Student: I have two sequences here.
Target, a CheW-like domain-containing protein from Nitrospira: MQLPCELPRLLSDGESEEKTPTGSWKACLVTVGGELFAIDLRHVREVFELDTITPVPGMPASLVGVANVRGTIVPLADLRRSLGVSPSTTPRYAVVVRHDAHQIGLLIDDVPEIRGMLPEDRLDPSGANQTGERALLSGLIQVENRVSGMLEIPALVASVEAATLEVSQSVKA
Starting binder, a nanobody: QVQLQESGGGLVQPGGSLRLSCAASGSTHRIFQMGWYRQPPGKQREWVATIIGSFYEFYADSVKGRFAISRDNAKNTVYLQMNDLKPEDTAVYYCNARRKHLLSWGQGTQVTVSS

The predicted pose of the binder on its target:
Amino acid sequence: MQLPCELPRLLSDGESEEKTPTGSWKACLVTVGGELFAIDLRHVREVFELDTITPVPGMPASLVGVANVRGTIVPLADLRRSLGVSPSTTPRYAVVVRHDAHQIGLLIDDVPEIRGMLPEDRLDPSGANQTGERALLSGLIQVENRVSGMLEIPALVASVEAATLEVSQSVKA
Amino acid sequence: QVQLQESGGGLVQPGGSLRLSCAASGSTHRIFQMGWYRQPPGKQREWVATIIGSFYEFYADSVKGRFAISRDNAKNTVYLQMNDLKPEDTAVYYCNARRKHLLSWGQGTQVTVSS
């Protein structure tokens, strides 16, 4: 009796075989101020619970300080104002994201959810029309009955790196 | 909660224009995310456009360049300007709004594009 190769019943262990369709990807779903956003999992390094934040004088308000993440100093960004989200919760976690050689922590409300996604779950892969502000969202995805913006990680990392460099140069004086 | 009422649908010739409105009532201040979906005859409901905050507009490829989503925060109303309409745009159009965990849908407005 052959159950395994085609059949969902064989796949009592076979769901692992179906979880990598062509073009599939994974999203790290986070909430910021109670609103849902997505991060391409390829940018995500780790998540940690906020404890001690070391403020750094001269940083913009969106950069709340730094944290020591297993020996690496990681700047922490609060995106609520930049994303236009009303404050409704206190962030309890940070998700560490990386682009090129640089890492930042993004303040989030709670532990993220990791979801497998299909290519068609990207509703607007070409990006957002935006007026007036730096583009923080790179696209839109569908998650079941929810729609969420995808965070533009390369741009976020670059902007935080630029801000930390300016502060470092200012304090030399 | 939030109740949504669409309006502005109707019969229009190919190449014509319509402007849909969706007014939200029972809301407090700003609804963070509003959007439009449509259900063509005999097909599944499909996404059309979404506006997030005041700055980010997203469009399905099939309508990009022809449709424009906008909102009036003072009236808690989202609009869909539909230009260069085609027979394949014929559908019932639904608006939705998300505020935190609550997703609300309107009852829909019929748009028919026919000679």
């Amino acid at each position: 009796m052959q159950l395994p190769c085609e059949l969902p019943r064989l796949l009592s262990d076979g769901e692992s075989e179906e979880k990598t369709p062509t073009g599939s990807w994974k999203a790290c779903l986070v909430t910021v101020g109670g609103e849902l956003f997505a991060i391409d999992l390829r940018h995500v390094r780790e998540v940690f619970e906020l404890d001690t934040i070391t403020p750094v004088p001269g940083m913009p308000a969106s950069l709340v300080g730094v944290a020591n993440v297993r020996g690496t100093i990681v700047p922490l960004a609060d995106l609520r104002r930049s994303l236009g989200v009303s404050p409704s919760t206190t962030p309890r976690y940070a998700v560490v994201v990386r682009h090129d050689a640089h890492q930042i922590g993004l303040l989030i409300d709670d532990v993220p959810e990791i979801r497998g996604m299909l290519p068609e779950d990207r509703l607007d892969p070409s990006g957002a029309n935006q007026t007036g502000e730096r583009a923080l969202l790179s696209g839109l995805i569908q998650v079941e009955n929810r729609v969420s913006g995808m965070l533009e990680i390369p741009a976020l990392v670059a902007s935080v790196e630029a801000a930390t460099l300016e502060v470092s140069q200012s304090v030399k004086a | 909660q939030v109740q949504l009422q669409e309006s502005g649908g109707g019969l229009v010739q190919p190449g014509g224009s319509l402007r849909l409105s969706c007014a939200a009532s029972g809301s407090t201040h700003r609804i963070f995310q509003m959007g439009w979906y449509r259900q063509p005859p005999g097909k599944q409901r499909e996404w059309v456009a979404t506006i997030i905050g005041s700055f980010y507009e997203f469009y399905a490829d099939s309508v990009k360049g022809r449709f424009a989503i906008s909102r009036d925060n003072a009236k808690n109303t989202v609009y869909l300007q539909m230009n260069d309409l085609k027979p394949e745009d014929t559908a019932v159009y639904y608006c939705n709004a998300r505020r935190k965990h609550l997703l609300s849908w309107g009852q829909g407005t019929q748009v028919t594009v026919s000679s």
Where do they meet?

Tutor: On three neighbouring patches of the target. One is greasy, built from L123, A128, L137, G139 and L140, with the acid D124 at its edge. The binder's W47, T50, I52, Y56 and F58 lie there, and K64 forms a salt bridge with D124. The second patch is E35, F37, G84 and V85, covered by the binder's F32. The third is the strand stretch N145, R146 and V147, met by the binder's Q33 and R98. Binder numbers simply count along the chain. Everything here is computed: a structure prediction model supplies the poses, and its interface score, not an assay, decides how each variant ranks.

Student: Start with Y56→L, in CDR2. Where does that variant land relative to the template?

Tutor: Below it, by prediction, so the template stays. Y56 lies against A128, A135 and L137, and its side chain hydrogen-bonds to the backbone of R134 and L136. The model finds no dependable placement for L56, so its new contacts are unknown. Leucine is greasy enough for the patch but can't hydrogen-bond, which may be part of the cost.

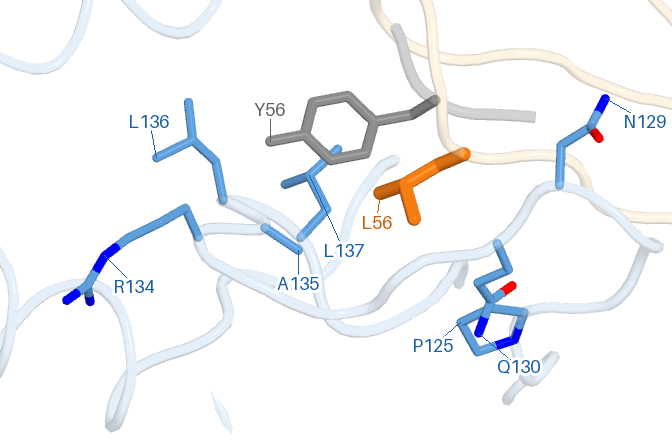
Y56→L, with the old side chain in gray, the new one in orange and target residues in blue, among them R134, L136 and L137. Dashes in these pictures mark polar contacts in a single prediction; only those that persist from model to model count as bonds in the text.

Student: Next is F58→W, also in CDR2. Would it help or hurt the interaction with the target?

Tutor: Hurt, the model predicts, and the template is unchanged. F58 nestles among D124, G127, A128, L137, G139 and L140. Again the variant's pose isn't reliable, so we can't see where W58 goes. Tryptophan is also aromatic but larger, so a poor fit is a reasonable guess, no more.

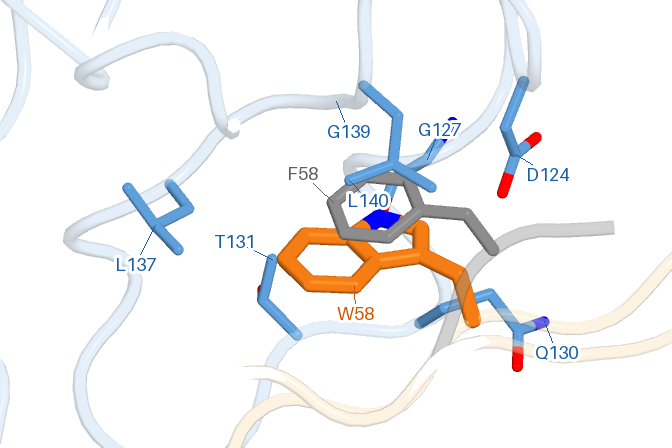
F58→W beside D124, L137, G139 and L140 of the target.

Student: I need a binder at least as good as the template. Does F32→R, in CDR1, clear that bar?

Tutor: No, it's predicted to fall short, and the template carries on. F32 sits against E35, F37, G84 and V85. Arginine could in principle pair with the acid E35, but it gives up an aromatic ring beside F37 and V85, which probably costs more. R32 has no trustworthy pose, so its actual contacts stay open.

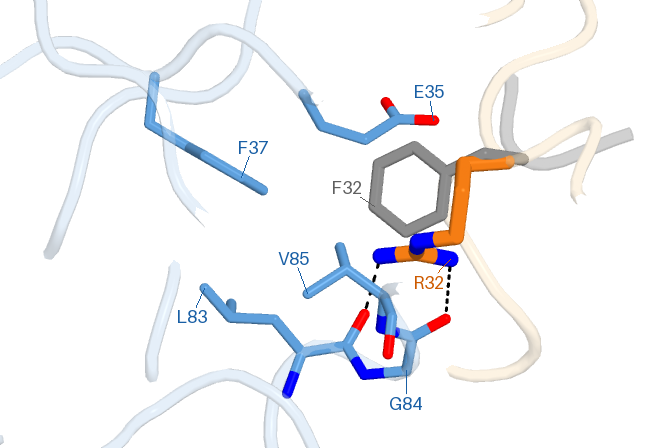
F32→R near E35, F37, G84 and V85 of the target.

Student: Now a double variant in CDR2, F55→I + F58→I. Where does it land?

Tutor: Below the template in the predicted ranking, so neither swap is kept. The two positions differ: F55 only grazes N129, Q130 and T131, while F58 is well buried against the greasy patch and D124. Isoleucine is greasy but lacks the flat ring, and losing that at 58 may matter. The swaps came together, though, and the pose is unreliable, so the blame can't be divided.

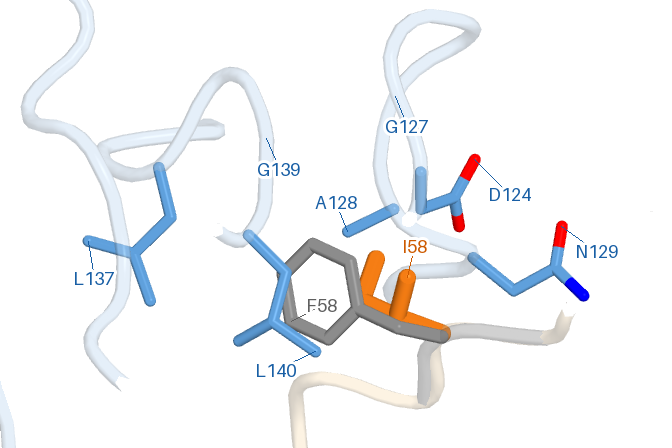
F58→I, laid onto the earlier design's pose, near D124, A128, L137 and L140 of the target.

Student: Then L103→N, in CDR3. Help or hurt?

Tutor: Help, by prediction, and N103 joins the template. L103 merely brushed N145, and N103 makes no steady contact of its own in this model. The one gain is nearby, where the binder's K100 now touches G34. A polar side chain may simply suit this thinly covered spot better than a greasy one, but the contacts don't really explain the gain.

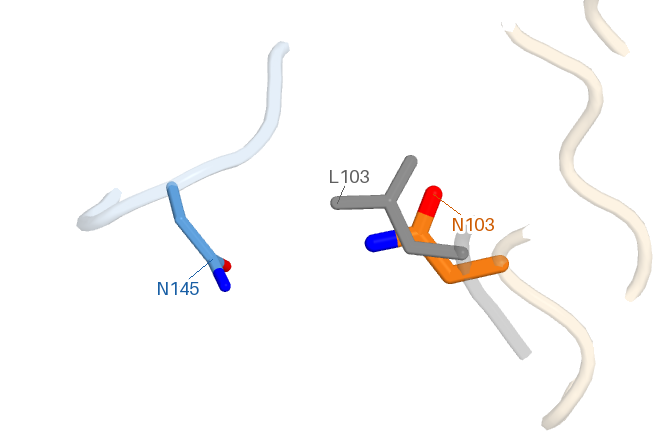
L103→N beside N145 of the target.

Student: With N103 in place, try F58→W again. Does it at least match the template?

Tutor: No, it's again predicted to fall short, and F58 stays. This time the pose is readable. W58 still covers D124, L137, G139 and L140, swapping A128 for Q130. Around it, Y56 loses L136, E57 loses its backbone pairing with N129, and Y59 loses its backbone hydrogen bond to D124. The larger ring plausibly disturbs its neighbours while keeping most of its own contacts.

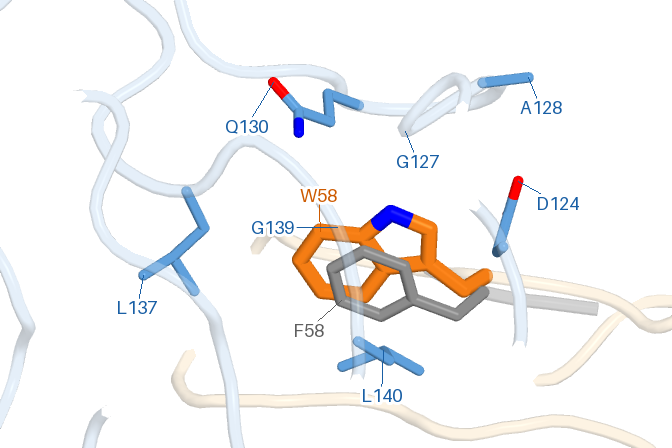
F58→W in the N103 template, near D124, Q130, L137 and L140 of the target.

Student: What about R98→Q, in CDR3? Where does that variant land?

Tutor: Far above the template, by prediction, so Q98 is carried forward. R98 lay against the target's R146, placing two positive charges close together. Q98 still rests on R146, but it's neutral, and its side chain hydrogen-bonds to the backbone of V147. Relieving the repulsion is the likeliest reason. The only listed loss is Y56's contact with L136.

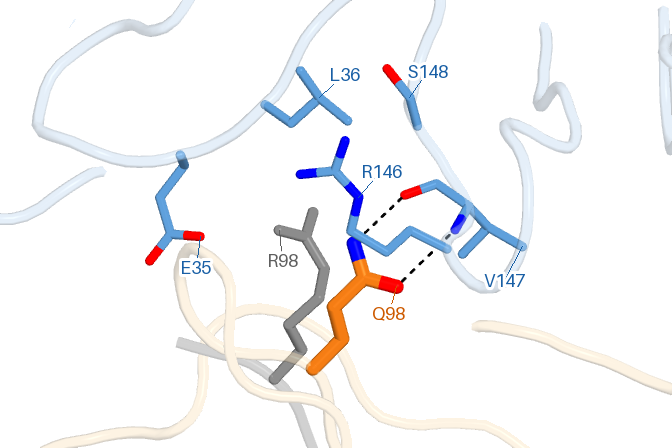
R98→Q beside R146 and V147 of the target.

Student: Back to CDR1 with F32→Y. Help or hurt?

Tutor: Neither, really: it's predicted to be on par, and the template keeps F32. Y32 holds on to E35, F37 and V85, reaches L83 as well, and its side chain hydrogen-bonds to L83's backbone. Meanwhile K100 loses its backbone hydrogen bond to E35. Tyrosine keeps the ring and adds a polar group, so it's no surprise that the patch accepts it.

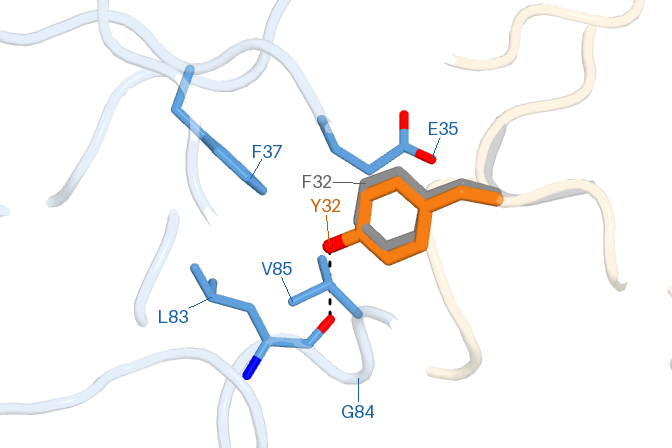
F32→Y near E35, F37, L83 and V85 of the target.

Student: And R30→L, also in CDR1? I need at least the template's level.

Tutor: It clears that bar by matching the template in the predictions, though the template isn't replaced. R30's side chain hydrogen-bonds to the backbone of G84, and L30 has no steady contact at all. Q98 picks up V147, while Y56 loses its hydrogen bond to L136. The G84 bond seems to be worth little overall.

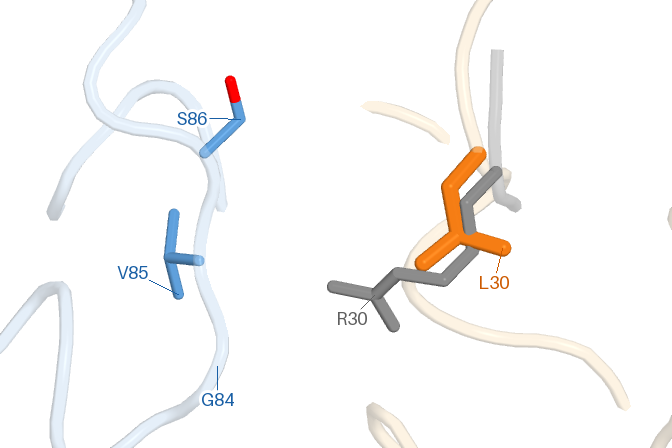
R30→L near G84 and V85 of the target.

Student: Now two swaps at once, F32→N + T50→N, in CDR1 and CDR2. Where do they land?

Tutor: Far below the template, as modelled, so both are dropped. N32 touches only E35, having let go of F37 and V85. N50 still sits on L140, just as T50 did. Asparagine is small and polar, a weak substitute for a ring on a greasy surface, so position 32 is the likelier culprit. Neither swap was tried alone, so that remains an inference.

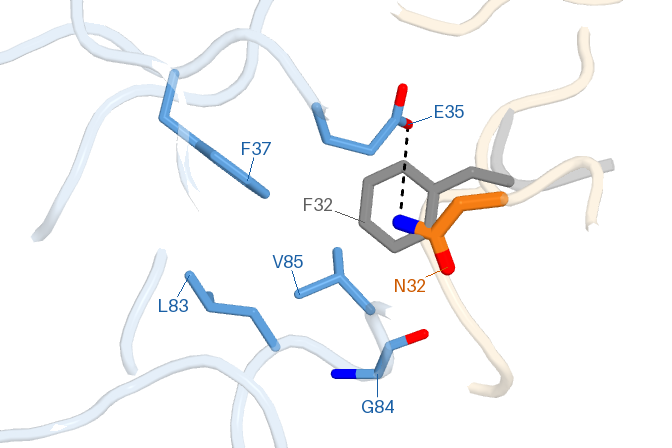
F32→N near E35, F37 and V85 of the target.

Student: F55→V, in CDR2: help or hurt?

Tutor: Neither, by prediction, and the template stands. F55 has only slight contact with Q130 and T131, and V55 has only slight contact with N129. With so little resting on this side chain, trimming it should change little.

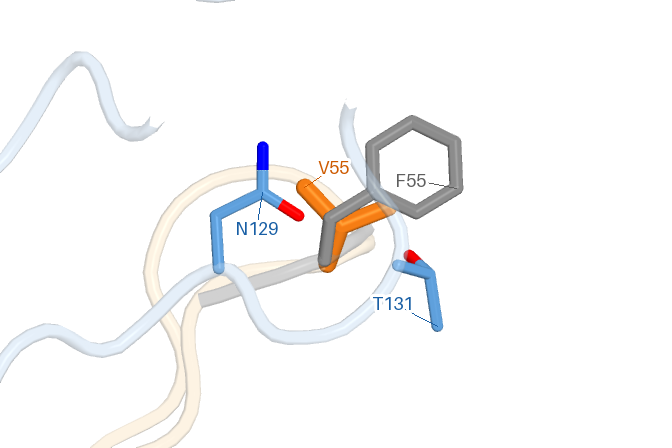
F55→V near N129 and T131 of the target.

Student: Another pair, F32→H + Q98→L, joining CDR1 and CDR3. Does it reach the template's level?

Tutor: No, it's predicted to rank lower, and neither swap is kept. H32 touches the same three residues as F32: E35, F37 and V85. L98 still lies on R146 but can't make Q98's hydrogen bond to V147's backbone. That loss is the clearest visible change, though the pair doesn't let us assign the fault.

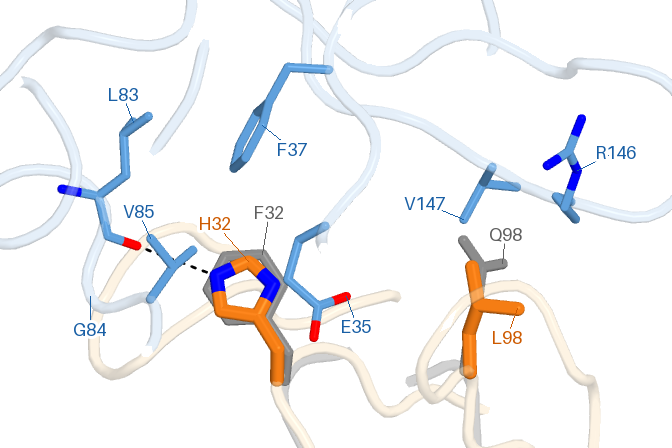
F32→H + Q98→L, near E35, F37, R146 and V147 of the target.

Student: F58→G removes the side chain altogether. Where does that land?

Tutor: On par with the template, by prediction, which stays as it is. G58 makes only faint contact with D124 and L140, and Y59 loses its backbone hydrogen bond to D124. In return, F55 moves in against L83 and L136 and pairs backbone to backbone with T131. The neighbouring ring may be making up for the missing one.

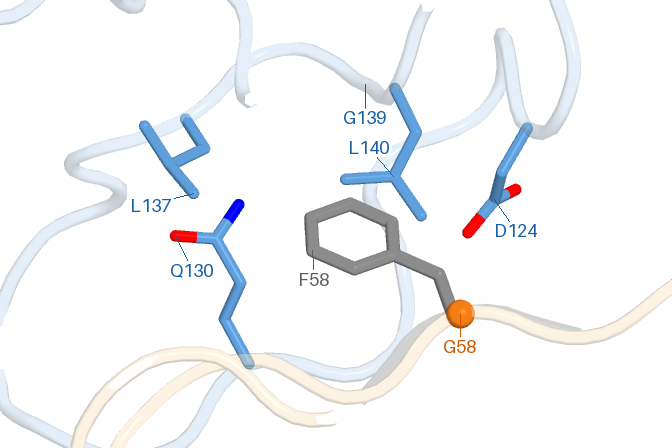
F58→G near D124, L137, G139 and L140 of the target.

Student: Now F32→Y + K100→G, in CDR1 and CDR3. Help or hurt?

Tutor: Help, the model predicts, and both swaps enter the template. Y32 covers E35, F37, L83, G84 and V85, and again hydrogen-bonds to L83's backbone. G100 gives up K100's contact with G34, but its backbone hydrogen-bonds to both E35 and R146. F32→Y alone was only on par, so the gain needs K100→G, either by itself or in combination. Which of the two, we can't tell.

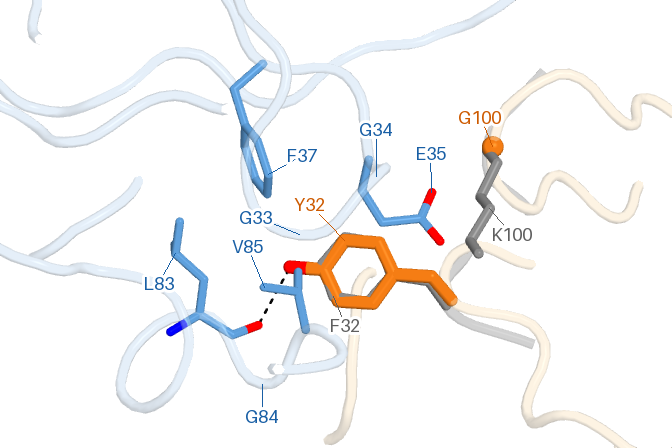
F32→Y + K100→G, near G34, E35, F37 and L83 of the target.

Student: On this new template, F58→W once more. Does it hold the level?

Tutor: No, it's predicted to fall short here too, and F58 stays. Oddly, W58 keeps all of F58's contacts and adds A128, while Q33 and Q98 both gain V147. Only Y59's backbone hydrogen bond to D124 goes, and F58→G lost that as well without ranking lower. So the contacts don't explain this result; the bulk of tryptophan remains a suspicion.

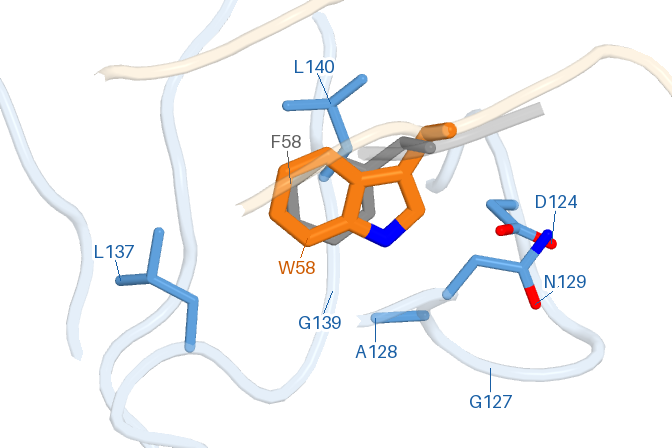
F58→W in the Y32 and G100 template, near D124, A128, L137 and L140 of the target.

Student: So which design ends up best?

Tutor: The one carrying F32→Y, R98→Q, K100→G and L103→N, predicted to rank far above the start. In its model, N103's side chain also hydrogen-bonds to N145's backbone.
Best design: QVQLQESGGGLVQPGGSLRLSCAASGSTHRIYQMGWYRQPPGKQREWVATIIGSFYEFYADSVKGRFAISRDNAKNTVYLQMNDLKPEDTAVYYCNAQRGHLNSWGQGTQVTVSS

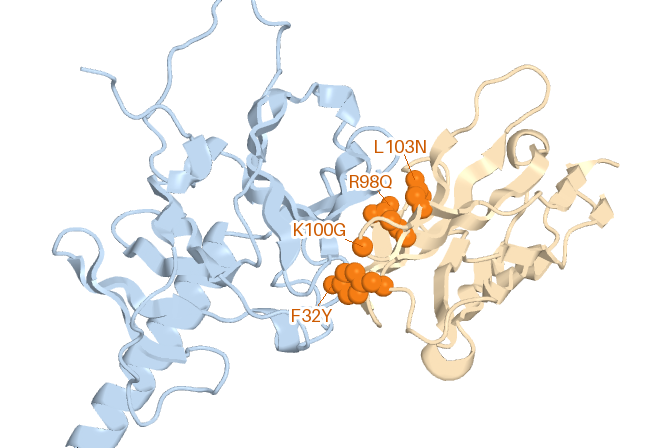
The whole complex, with the target in pale blue, the binder in pale orange and the changed side chains as orange spheres.

Student: What does this target want from a binder, then?

Tutor: The predictions favor an aromatic ring at 32, over E35, F37 and V85. Phenylalanine and tyrosine both serve, arginine ranks lower, and asparagine and histidine did worse only in pairs. At 98, beside R146, they favor a neutral, polar side chain that can reach V147's backbone; avoid positive charge there. Leucine at 98 is doubtful, having been tried only alongside H32.

On the greasy patch, keep tyrosine at 56, since leucine ranked lower. At 58, keep phenylalanine and avoid tryptophan, which ranked lower in three different templates. Glycine held level there, so the ring isn't strictly essential.

In CDR3, asparagine is favored over leucine at 103, and glycine at 100 is favored at least alongside Y32. Positions 30 and 55 look tolerant, as R30→L and F55→V changed little. W47, I52 and K64 also hold the modelled interface, but no swap tested them, so leaving them alone is caution, not a finding.